The starting design was a 93-residue minibinder set against MTH_236, an uncharacterized protein from Methanothermobacter thermautotrophicus.

Starting binder: RALIALFEYRRKRTGELVRFLVQTPNVSPDDEEKIEEIRRKVREFLEDVLNPDEYEFVSYTGIAVEDEEERQEVLRELKEAGIKPNRNILVKA

Target: MVFMLEDIYERIVRIREEGCRECLKVVCRMDDFQFNQLMSRLDLQIEITSRYSPPVRPALDPMISTELGVYRGDDENIGRLLGYPECCIRSFSENTRYAIDGEHLAEVSELDIPEGKCAIIMPSGFIPCSLRCQEAWERKLIGFADRDEFRRILELEDELMMRLPHFHLAYDEYFEKIVLE

Every structure and every effect on binding described here was computed, not measured.

The binder's fourth strand ran alongside a target strand, with Leu90 and Lys92 making backbone hydrogen bonds to the target's Ile178–Leu180 stretch. From the binder's first helix, Phe45 and Val49 rested on a hydrophobic patch around target Phe150, while Asp48 paired with target Arg147 and Arg151. Nearby, binder Arg11, Tyr55 and Arg87 converged on target Asp158.

## Round 1: E37R, R76E, V91Y

With E37R, R76E and V91Y, predicted binding stayed about where it was. Binder Val91 had leaned on target Leu180; in a shifted pose, the tyrosine lay against Val179 and Glu181 and hydrogen-bonded to the Glu181 backbone. Binder Lys41 lost its own bond to that backbone, perhaps offsetting the gain. Positions 37 and 76 made no lasting contact, and the start remained the running best.

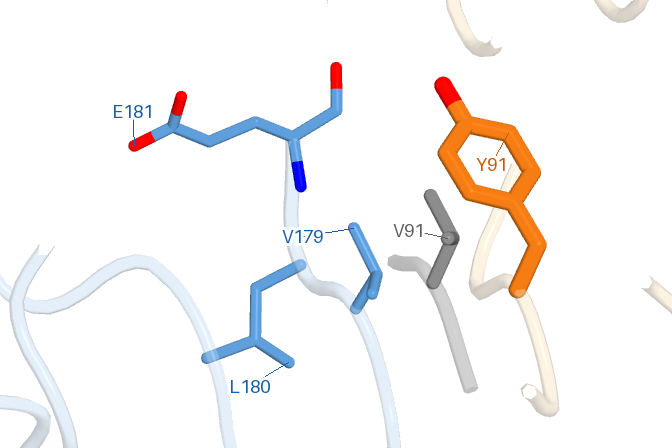
V91Y, with the old side chain gray, the new one orange, and target Val179, Leu180 and Glu181 blue. In every panel, a dashed line is a polar contact in that particular model; the text counts only contacts that most of the models share.

## Round 2: L90Y

Carrying L90Y, the binder formed a stronger predicted interaction than the running best. The leucine had touched target Ile100, Val108 and Val179, whereas the tyrosine settled against Ile100 and Ile178. Its backbone partners on the target moved from Ile178 and Leu180 to Lys177 and Val179, suggesting that the larger ring fitted best with the strand slid along by one residue. This lone swap was kept.

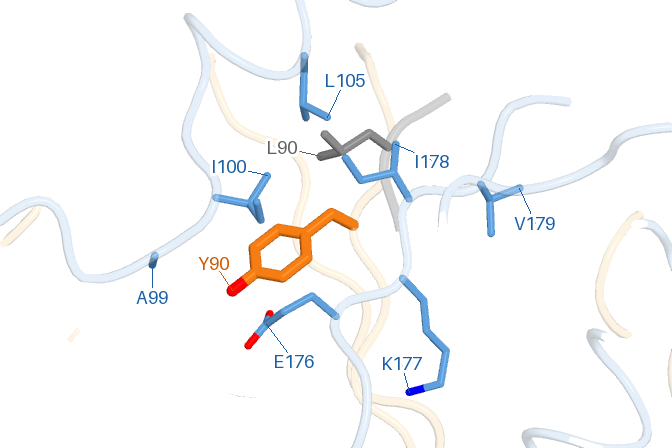
L90Y among target Ile100, Lys177, Ile178 and Val179.

## Round 3: V49L, N88V, K92R

Put simply, V49L, N88V and K92R made the modelled binder stick less tightly. Leu49 extended its packing from target Phe150 to Arg151 and Leu154, and Arg92 gained contact with target Val108. Val88, however, exchanged the asparagine's hydrogen bond to target Glu173 for contact with Tyr171. That polar loss may have mattered, but the swaps could not be separated, and all were dropped.

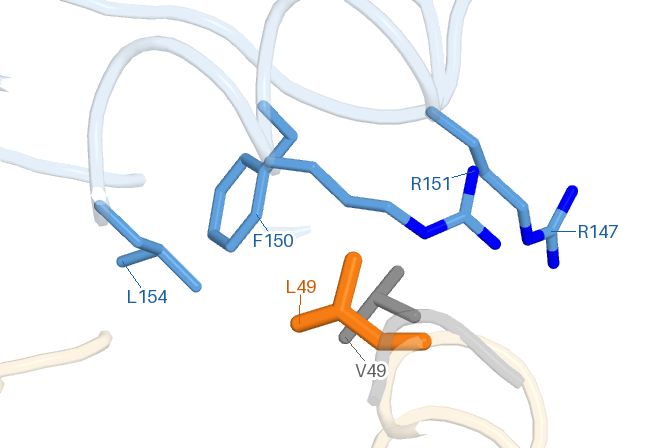
V49L beside target Arg147, Phe150, Arg151 and Leu154.

## Round 4: R11H, N88Y

Relative to the running best, R11H and N88Y greatly weakened the predicted association. Tyr88 still engaged target Glu173 and added Asp172, but His11 lost the arginine's salt bridge to target Asp158. Histidine is shorter and mostly neutral, which made that broken pair a plausible cause. Neither swap was kept.

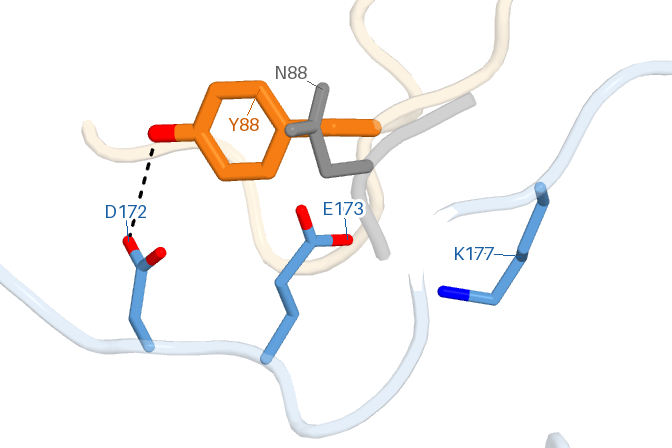
N88Y near target Asp172, Glu173 and Lys177.

## Round 5: K84I

The K84I mutant was expected to bind less avidly than the running best. In a binder loop, the lysine had only grazed target Leu169 and Asp172, while the isoleucine sat against Leu169. A positive charge near this acidic target loop may have been worth more than the added hydrophobic contact. Lys84 stayed.

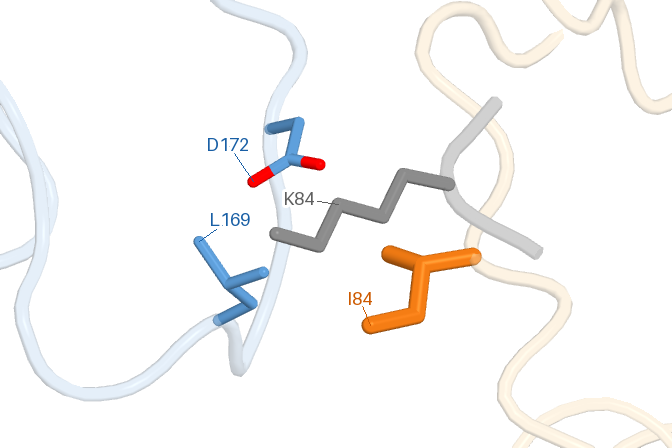
K84I beside target Leu169 and Asp172.

## Round 6: F45I, D48Y, I89D

With F45I, D48Y and I89D, computed binding fell sharply. Binder Phe45 had covered target Cys118, Phe150 and Val179, Asp48 had paired with target Arg147, and Ile89 had lain against target Lys177 and Val179. The mutant could not be placed reliably, so its contacts could not be read. Shrinking an aromatic, removing a salt bridge and charging a packed position could each have hurt. The set was discarded.

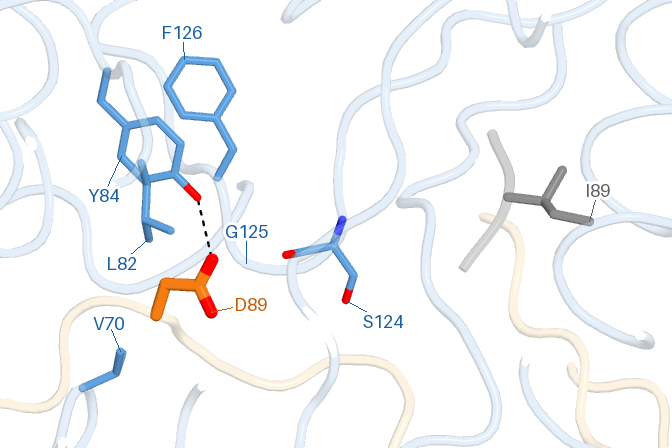
I89D, with the old binder laid onto the new pose, near target Val70, Leu82, Tyr84 and Phe126.

## Round 7: E77R, V91Y

Carrying E77R and V91Y, the binder formed a slightly stronger predicted interaction than the running best. Position 77 had no stable partner before or after. Val91 had only brushed the target, whereas Tyr91 lay on target Val179 and Glu181 and hydrogen-bonded to the latter's backbone. Binder Lys92 also gained backbone pairing with target Val179, so the end of the strand seemed better seated. Both swaps joined L90Y.

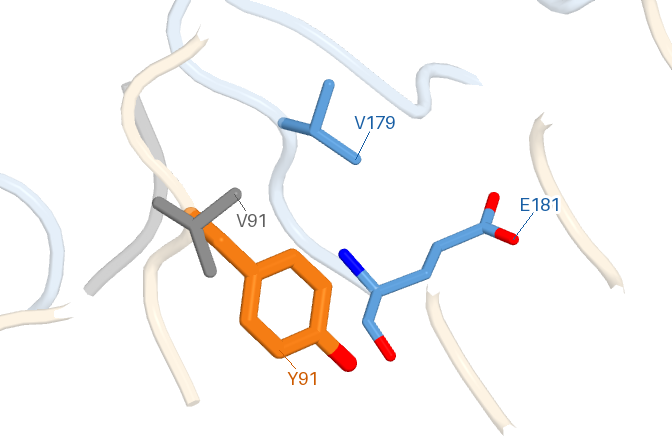
V91Y against target Val179 and Glu181.

## Round 8: L21W, R87N, K92Y

In short, L21W, R87N and K92Y made the binder hold on less tightly in the prediction. Binder Arg87 had formed salt bridges with target Glu157 and Asp158, which the short, neutral asparagine could not replace, and this seemed the likeliest cost. Tyr92 kept the lysine's contact with target Val108, while Trp21 found no regular partner. None was carried forward.

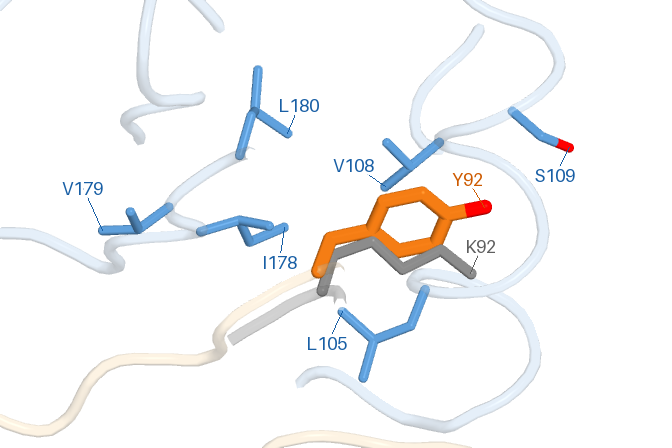
K92Y near target Leu105, Val108, Ser109 and Val179.

## Round 9: E54R, R77E, Y91V

Relative to the running best, E54R, R77E and Y91V weakened the modelled association by a wide margin. Val91 gave up the tyrosine's hold on target Glu181, and binder Tyr90 lost its packing with target Ile178. Arg54 merely skimmed target Glu155, and position 77 stayed out of contact. This set undid round 7, yet cost much more than that round had gained, a gap the contacts did not explain. The running best stood.

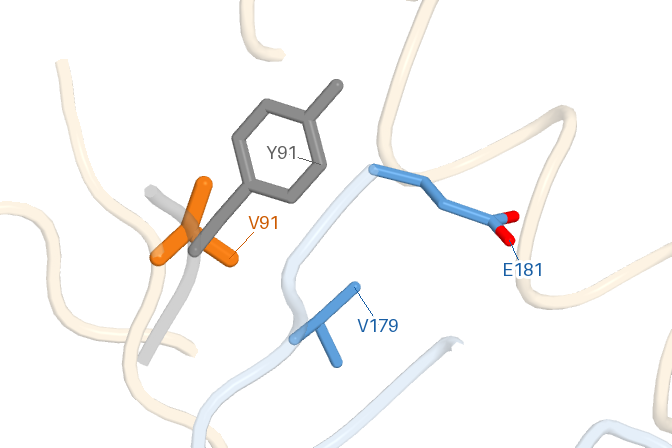
Y91V beside target Val179 and Glu181.

## Round 10: R87Y, N88R, K92R

The R87Y, N88R, K92R mutant was expected to bind about as well as the running best. Tyr87 lost the arginine's salt bridges but hydrogen-bonded to target Asp158 and lay across Leu154, Glu157 and Met161. Arg88 made new salt bridges to target Glu173 and Glu176, and Arg92 kept contact with target Val108. Gains and losses may have balanced, and the swaps were not adopted.

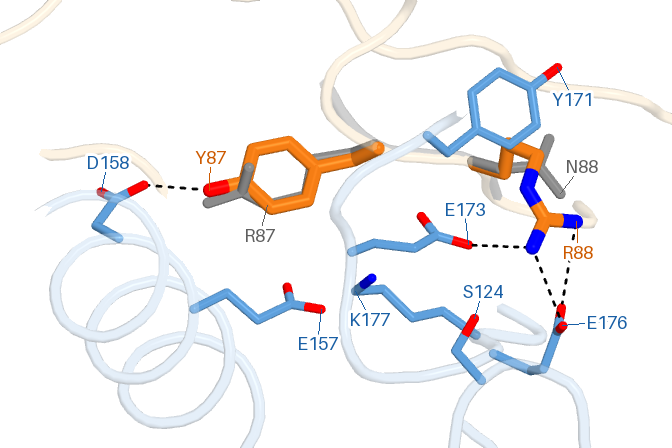
R87Y and N88R with target Glu157, Asp158, Tyr171, Glu173 and Glu176.

## Round 11: F20Y, V65A, Y91I

With F20Y, V65A and Y91I, predicted binding dropped steeply. Ile91 still met target Val179 but lost both the packing and the hydrogen bond at Glu181, much as valine had in round 9. Position 20 remained at the fringe of target Leu154, and position 65 lay outside the interface. The repetition pointed to Tyr91, although effects on the binder's fold could not be excluded. All three were rejected.

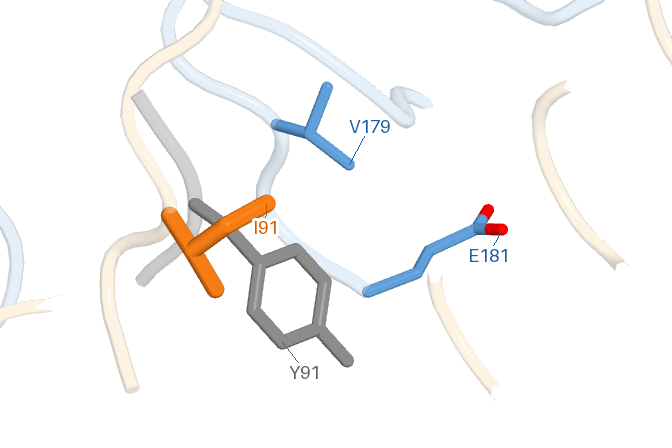
Y91I beside target Val179 and Glu181.

## Round 12: R40E, R43Y, E73R

Carrying R40E, R43Y and E73R, the binder formed a slightly stronger computed interaction than the running best. None of these helix positions consistently touched the target before or after, and binder Arg87 lost a hydrogen bond to the backbone of target Leu154. The contacts left the gain unexplained, but all three swaps were kept.

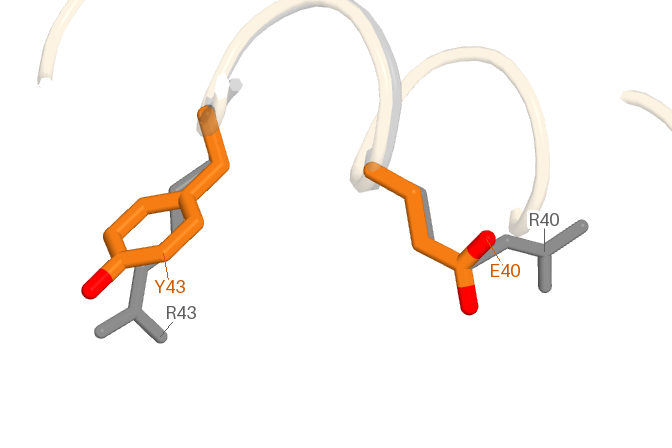
R40E and R43Y, with no target residue close enough to be drawn.

## Round 13: N86G, N88L

Put simply, N86G and N88L left the modelled binder sticking much as before. Gly86 made a backbone hydrogen bond to target Glu173, which Asn86 had scarcely reached, while Leu88 lost the bonds that Asn88 had made to the same residue. One attachment may have stood in for the other. Both asparagines stayed.

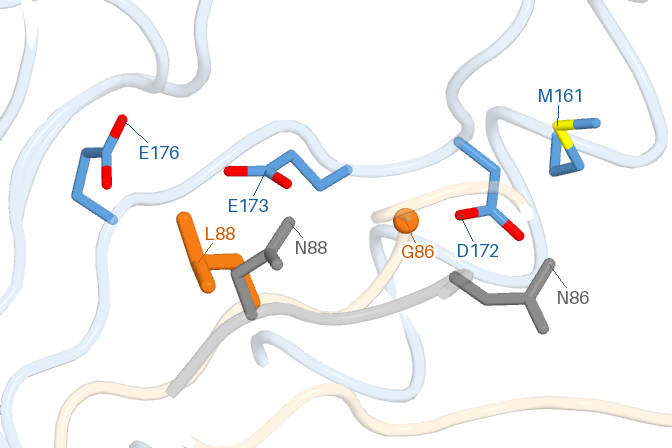
N86G and N88L near target Met161, Asp172, Glu173 and Glu176.

## Round 14: E37R, Y43F, E54R

Relative to the running best, E37R, Y43F and E54R slightly strengthened the predicted association. Glu37 had lacked a partner, but Arg37 formed a salt bridge with target Glu181, while positions 43 and 54 stayed clear of the interface. The bridge was a reasonable but unproven explanation, and it apparently depended on context, since Arg37 had not formed it in round 1. The swaps were kept.

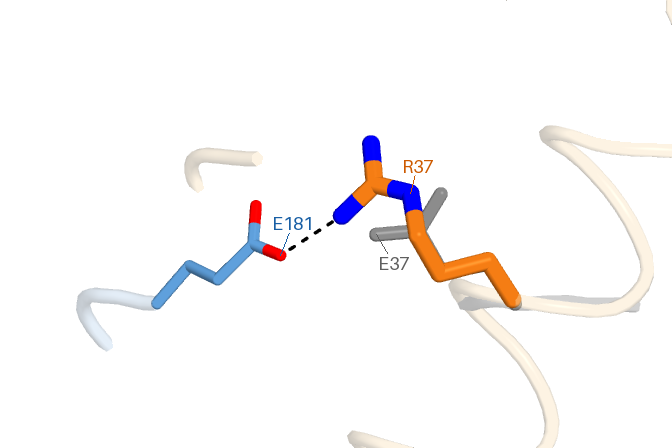
E37R beside target Glu181.

## The resulting design

The round 14 design was the best overall, with far better predicted binding than the start and a confidently modelled interface. It carried E37R, R40E, R43F, E54R, E73R, E77R, L90Y and V91Y.

Final binder: RALIALFEYRRKRTGELVRFLVQTPNVSPDDEEKIERIREKVFEFLEDVLNPDRYEFVSYTGIAVEDEEERQRVLRRLKEAGIKPNRNIYYKA

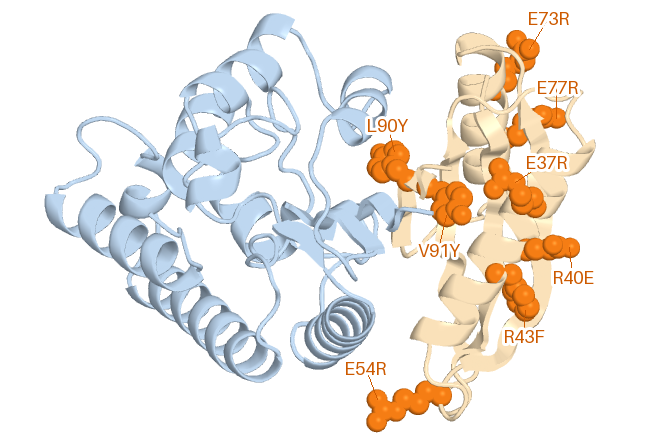
The final complex, with the target pale blue, the binder pale orange and the side chains that differ from the start as orange spheres.

## What this target wants

The predictions favored a binder strand paired with target Lys177 through Glu181, bearing tyrosines at 90 and 91. Tyr90, against target Ile100, Leu105 and Ile178, was the only gain isolated by a single swap. Tyr91 reached target Glu181, and both sets that replaced it with a smaller aliphatic residue fared much worse.

Around that strand, the favored binders kept hydrophobic Phe45 and Val49 on target Phe150, and Ile89 on target Val179. They also matched the surrounding charges, with binder Asp48 facing target Arg147 and Arg151, and binder arginines at 11, 87 and 37 facing the target's acidic Asp158, Glu157 and Glu181. Position 88 looked more permissive, and tyrosine was tolerated at 87 alongside arginines at 88 and 92.

The predictions disfavored isoleucine in place of binder Lys84. On the less direct evidence of combined swaps, they also argued against short, neutral side chains at 11 or 87, and against disturbing Phe45, Asp48 and Ile89 together.